Mutating a minibinder against bacterial guanylate kinase

The starting design is a 63-residue minibinder that meets bacterial guanylate kinase mainly through its first two helices and the loop between them.

Target: MASSQATARLALLTGPSGVGKGTLVARLQERHPNLWLSVSATTRAPRAGEQNGVHYFFKTRQDFDALVSSGGLLEWAEFAGHCYGTPRLPVEERLGAGTPVLLEIELEGARQVRKSFPEALQIFLAPPSFEELERRIRGRATESADAIQRRLERARAELDAQSEFDAVVVNDDLDTALSELEGLMGLSG

Starting binder: QKTLEEYGREMIQEAKELKAQGGFAFSNLEQLLKEWQEMAEKLAEAGEDELAKELKKLIDEII

This is the structural model for those sequences.
Amino acid sequence: MASSQATARLALLTGPSGVGKGTLVARLQERHPNLWLSVSATTRAPRAGEQNGVHYFFKTRQDFDALVSSGGLLEWAEFAGHCYGTPRLPVEERLGAGTPVLLEIELEGARQVRKSFPEALQIFLAPPSFEELERRIRGRATESADAIQRRLERARAELDAQSEFDAVVVNDDLDTALSELEGLMGLSG
Amino acid sequence: QKTLEEYGREMIQEAKELKAQGGFAFSNLEQLLKEWQEMAEKLAEAGEDELAKELKKLIDEII
């Protein structure tokens, strides 16, 4: 019986592009090898070198549709001619075994999970200010002014949605943000 | 069995579709970005400079 049973929880991490979400997740995984980052299901064919259960759970369209119909997905969408989603069973199996689970997810996916798994801890990762995020976005000198404006408009809309989340962590100092995430997720520091 | 170039063109099309949709409703974006970034590197190493540059530009416009 795993000793972490009482603290195992599904946590969602959402935040605007450019906020540093990937770096924080990589650091969480380094410090907490027991943390399982959720693996998506997909209907696209595996590519060379991809392994089922590692990169994706590869499903036929028929099996994916059955998961949709049965409530077997926490969230899903169609993208680029294929379906993608978060399968419920692998998440519940890990949580039942005392393994903490992290799901990196975009805003609309988080809204689906709020319905399908309301006990999940939904964390929003925010920049220190909109101006700091803007500076990061504009610092890529190769983009058109129109592309930059669209990214800034999306970032504002995502930041406006942070009140939908259970907690907000500001990613200013990396070590501080990491400690806050660990505390929220019940991970040993 | 697809070639590197064929996968690269497929990923460019995926990135274009994401931009056209304006957003994502599921957890897959960070994994897609990782896949696209790795493909851009492989394309550049293989001398597919125009495809690598196009994919890198699309990634930058998304993140």

Helix 1 lies against target Arg47, Phe79 and Ala80, and the loop against target Phe79 and Tyr84. Helix 2 runs from target Glu104 and Glu106 to target Arg44 and Arg47, while helix 3 reaches target Ser17. All structures and binding effects here are computed, not measured, and may be mistaken.

1. What happens when Glu14Lys/Glu35Asn replaces glutamates in helices 1 and 2 that both form salt bridges with target Arg47? The variant is predicted to bind far more weakly, and the model cannot place it reliably. Losing negative charge beside that arginine is a plausible cause.

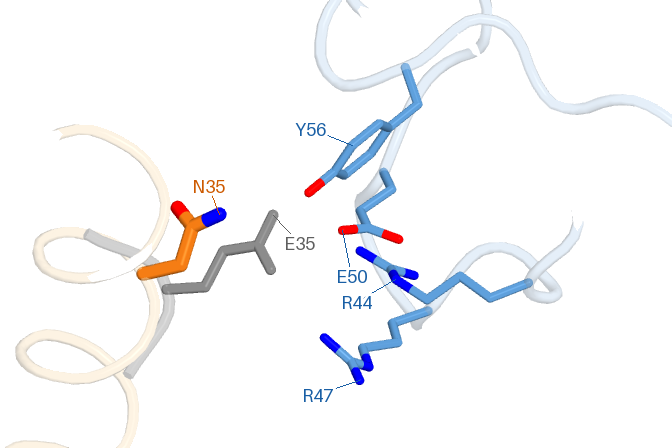
Glu35Asn overlaid on the earlier pose near target Arg44, Arg47, Glu50 and Tyr56, with the old side chain gray, the new orange and target residues blue. In every panel, a dashed line is a polar contact in that particular model; some don't hold up in repeat predictions, and the text doesn't count them.

2. How does Glu14Phe/Leu29Asn fare, given that binder Glu14 pairs with target Arg47 and binder Leu29 rests on target Glu106? It scores far below the start. No dependable pose emerges, perhaps because phenylalanine cannot replace the salt bridge or because asparagine suits helix 2 poorly.

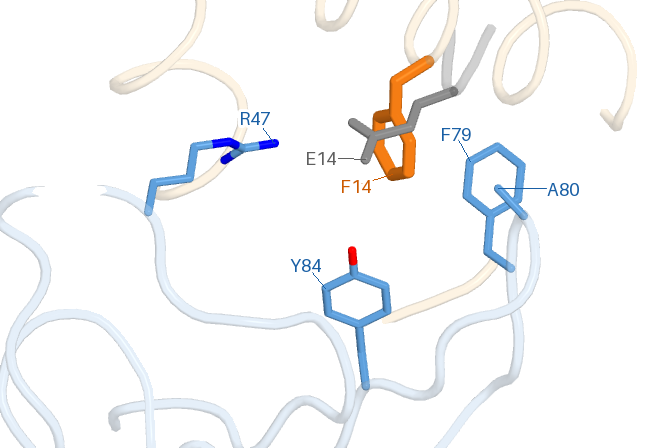
Glu14Phe beside target Arg47, Phe79, Ala80 and Tyr84.

3. What about Met11Glu/Ile62Trp, where the methionine lies against target Arg47 and the isoleucine's backbone hydrogen-bonds to target Ser17? The pair is expected to reduce affinity sharply. Without a trustworthy pose, contacts cannot explain why.

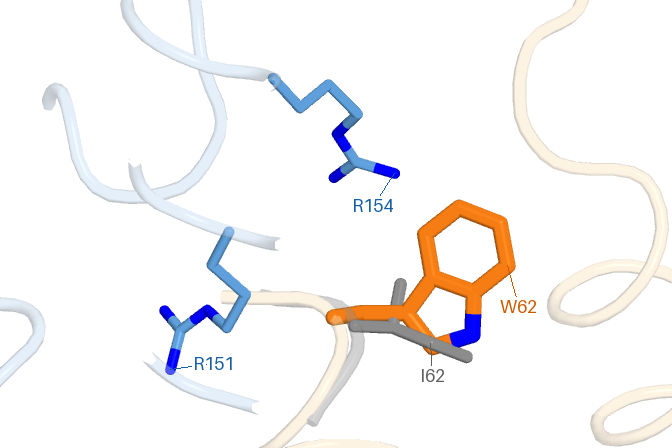
Ile62Trp overlaid on the earlier pose near target Arg151 and Arg154.

4. What does Lys19Arg/Glu35Lys do, changing a lysine without lasting target contacts and a glutamate that engages target Arg44, Arg47 and Tyr56? It is predicted to impair binding severely. Binder Arg19 stays unengaged, and Lys35 only grazes target Glu50 and His55. Reversing the charge beside the target arginines is the likelier cause, though it is not tested alone.

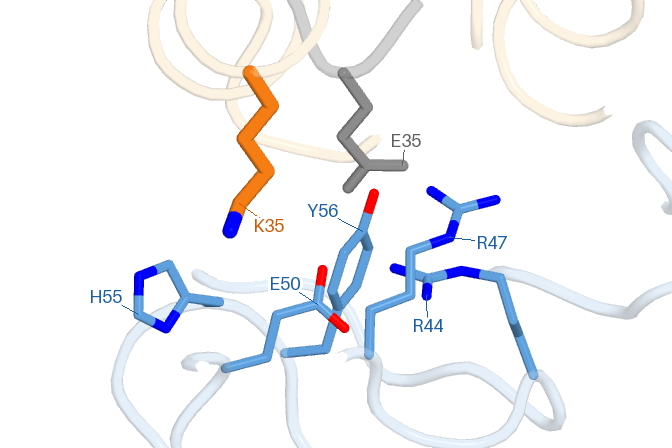
Glu35Lys with target Arg44, Arg47, Glu50, His55 and Tyr56.

5. How does Glu17Trp/Asn28Met compare, when the helix 1 glutamate touches target Ala80 and the loop asparagine hydrogen-bonds to target Tyr56? It scores below the start. The tryptophan covers target Phe79 and Ala80, and the methionine meets target Ser40, Tyr56 and Tyr84. The added packing may not repay the lost hydrogen bond.

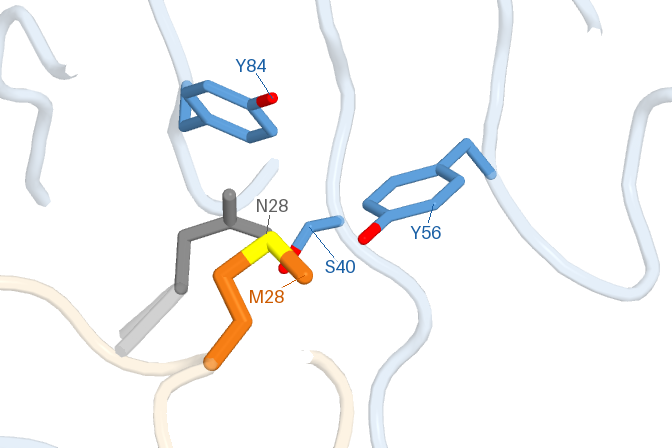
Asn28Met among target Ser40, Tyr56 and Tyr84.

6. What follows from Glu10Lys/Glu30Phe, where the first glutamate brushes target Arg47 and the second pairs with target Lys21 near the target's Glu104 and Glu106? The variant is less likely to bind, by the model. It sits differently, with the new lysine at target Thr142 and Glu143 and the phenylalanine on target Ala77 and Phe79. The ring may prefer that nonpolar surface to the charged site.

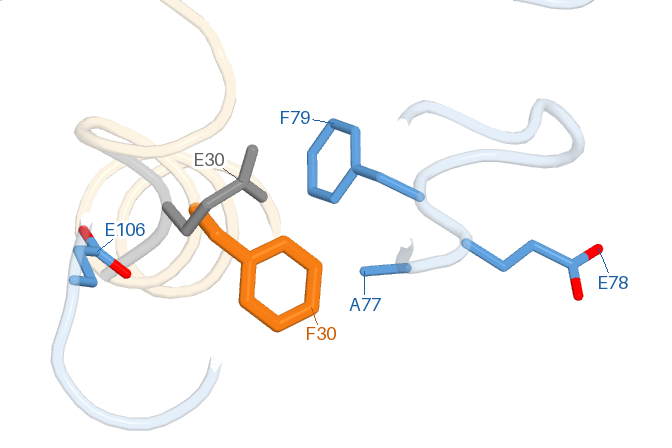
Glu30Phe near target Ala77, Glu78, Phe79 and Glu106, with the old binder overlaid on the new pose.

7. Where does Glu14Arg/Leu29Ile/Ile63Phe lead, altering contacts with target Arg47 and Glu106 and a terminal residue that skims target Ser17 and Arg151? Predicted binding is much weaker, with no reliable placement. Repulsion between binder Arg14 and target Arg47 could contribute, and every replacement tried at position 14 removes its negative charge.

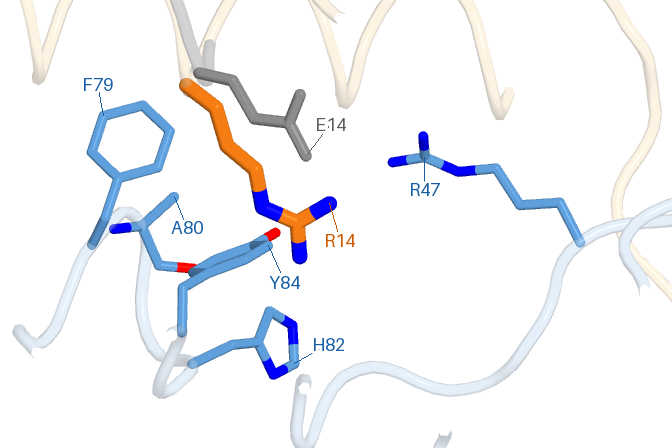
Glu14Arg overlaid on the earlier pose near target Arg47, Phe79 and Ala80.

8. What comes of Leu18Ser/Glu61Met, when the leucine leans on target Phe79 and the helix 3 glutamate just reaches target Glu143 and Arg151? The variant scores far below the start, and its pose is uncertain. A small, polar serine probably cannot cover the aromatic ring as leucine does.

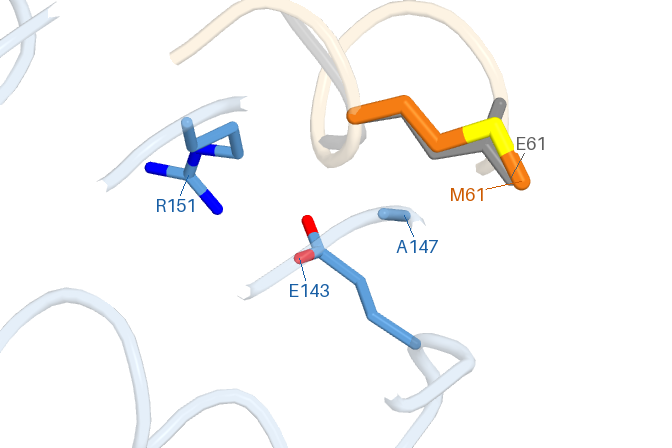
Glu61Met overlaid on the earlier pose near target Glu143, Ala147 and Arg151.

9. And Leu18Asp/Phe26Tyr, which changes two residues nestled against target Phe79? It is far less likely to bind, by the model, which finds no convincing pose. Adding a charge and a hydroxyl may disrupt this hydrophobic cluster.

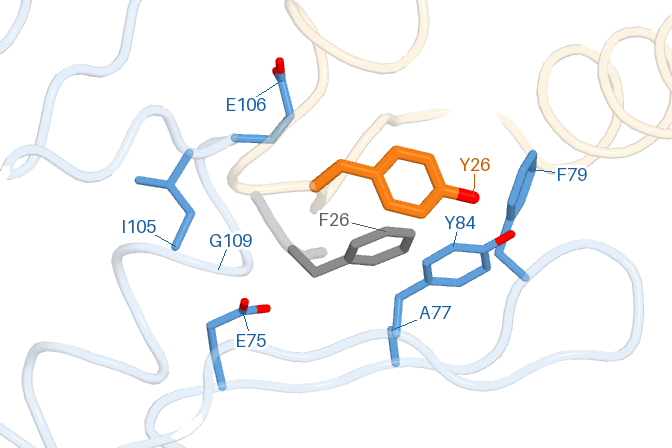
Phe26Tyr overlaid on the earlier pose near target Ala77, Phe79 and Tyr84.

10. What is the effect of Glu35Ala/Glu61Lys, replacing the partner of target Arg44 and Arg47 and a glutamate on the fringe of target Glu143? It is expected to reduce affinity. The lysine settles against target Glu143, but the alanine holds no stable contact, so the missing salt bridges probably outweigh any gain.

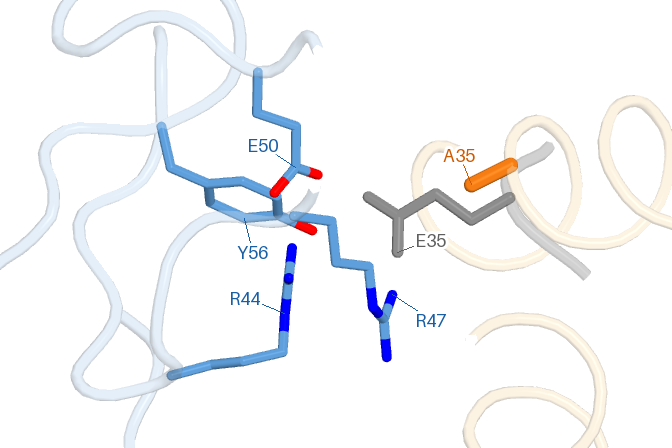
Glu35Ala with target Arg44, Arg47, Glu50 and Tyr56.

11. How does Asn28His/Glu30Ser/Lys34Arg fare, changing the asparagine at target Tyr56, the glutamate at target Lys21 and an unengaged helix 2 lysine? It is predicted to improve binding and becomes the working design. The histidine hydrogen-bonds to target Ser40 and Glu75, the serine to target Glu104 and Glu106, and the arginine forms a salt bridge with target Glu104. Together they seem to suit this acidic patch, trading repulsion for hydrogen-bond donors.

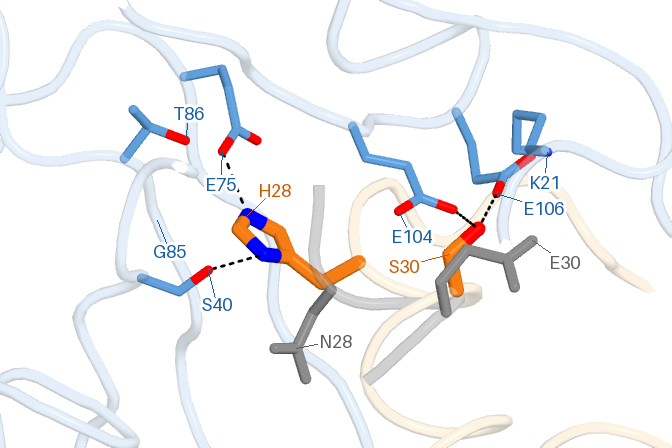
Asn28His and Glu30Ser with target Lys21, Ser40, Glu75, Glu104 and Glu106.

12. What does Asp60Gln/Glu61His do in helix 3, where the aspartate's backbone hydrogen-bonds to target Arg140 and the glutamate adjoins target Glu143? It scores about level with the working design and is not kept. The glutamine loses that bond, while the histidine contacts target Glu143 without the like charge, so the effects may cancel.

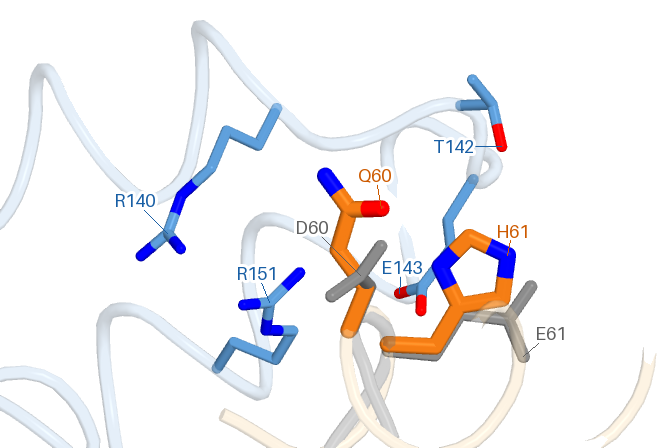
Asp60Gln/Glu61His near target Arg140, Thr142, Glu143 and Arg151.

13. What about Phe24Glu/Leu29Ala, with the loop phenylalanine now against target Arg151 and Arg154 and the leucine against target Glu106? The variant is predicted to bind more tightly and is carried forward. The glutamate hydrogen-bonds to the backbone of target Ser17, the alanine hardly reaches target Glu106, and binder Glu17 and Gln21 gain contact with target Phe79. These gains may offset placing an acid near target Glu106 and Glu158.

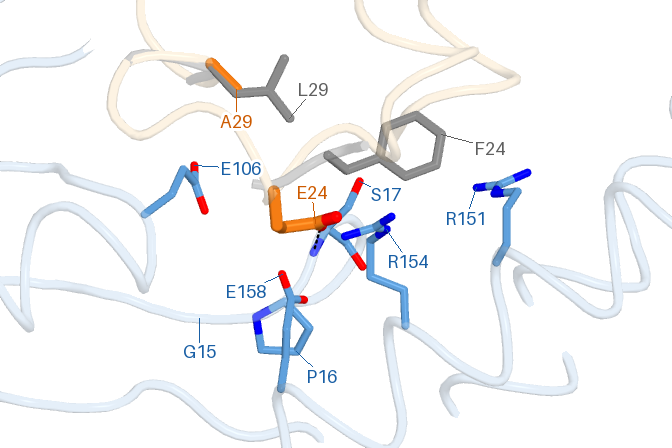
Phe24Glu/Leu29Ala with target Ser17, Glu106, Arg151, Arg154 and Glu158.

14. How does Gly23Pro/Asp60Asn compare, given the glycine's faint contact with target Arg154 and the aspartate's backbone bond to target Arg140? It is expected to enhance affinity, and both mutations join the working design. The asparagine hydrogen-bonds to target Arg140, and binder Glu17 and Glu24 gain hydrogen bonds to the backbones of target Ala80 and Glu108, respectively. Proline makes little contact but may stiffen the loop.

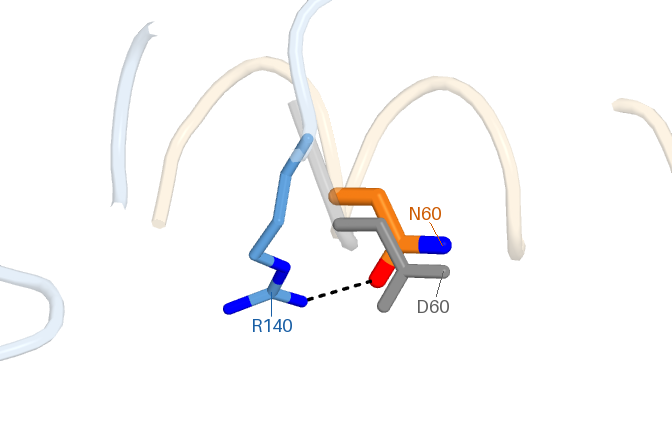
Asp60Asn beside target Arg140.

15. What happens with Pro23Tyr/Glu35Leu/Glu61Trp, replacing that proline, the glutamate paired with target Arg44 and Arg47, and one hydrogen-bonded to target Thr142? The variant scores far below the working design. The tyrosine hydrogen-bonds to target Lys21 and Glu106, the leucine rests on target His55 and Tyr56, and the tryptophan on target Glu143. Losing binder Glu35's salt bridges and the loop's bond to target Glu108 likely costs more than these contacts supply.

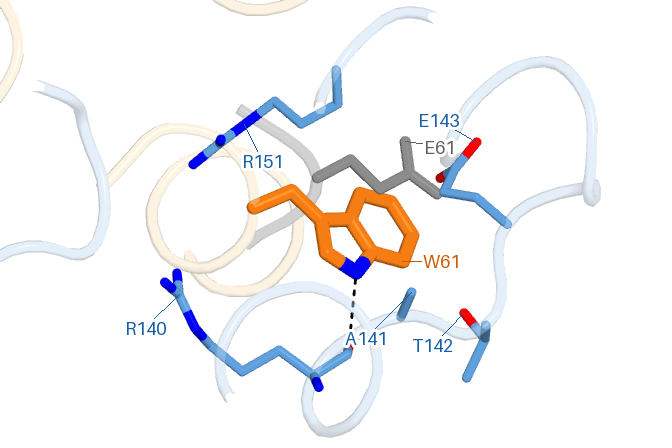
Glu61Trp near target Arg140, Thr142, Glu143 and Arg151.

The best design is variant 14, which carries Gly23Pro/Phe24Glu/Asn28His/Leu29Ala/Glu30Ser/Lys34Arg/Asp60Asn and is predicted to bind far more tightly than the start.

Final binder: QKTLEEYGREMIQEAKELKAQGPEAFSHASQLLREWQEMAEKLAEAGEDELAKELKKLINEII

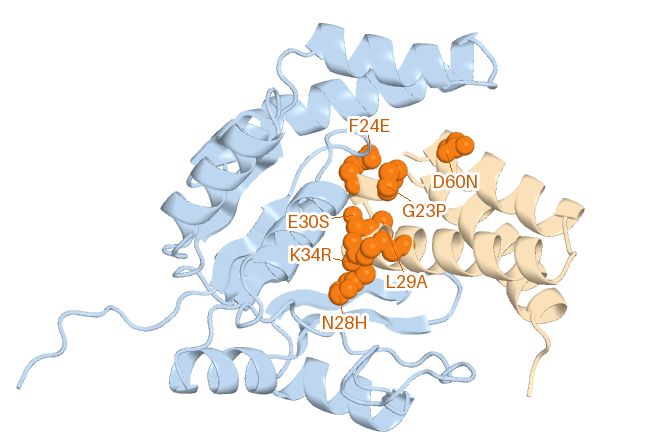
The final complex, with the target pale blue, the binder pale orange and mutated side chains as orange spheres.

The predictions favor a binder that matches three target surfaces, although no mutation is tested alone. Target Arg44 and Arg47 call for an acid at binder position 35. Target Phe79 and Tyr84 suit a hydrophobic cluster of binder Leu18, Phe26 and Leu32, with Glu14 retained alongside. Target Glu75, Glu104 and Glu106 suit hydrogen-bond donors and positive charge, supplied by binder Ser27, His28, Ser30 and Arg34.

Around these, the model favors binder Pro23, a small Ala29, Asn60 facing target Arg140, and binder Glu24, which ends up paired with target Arg154. It disfavors variants that remove the binder's acid at 14 or 35, make 18 polar, or put an aromatic ring at 30.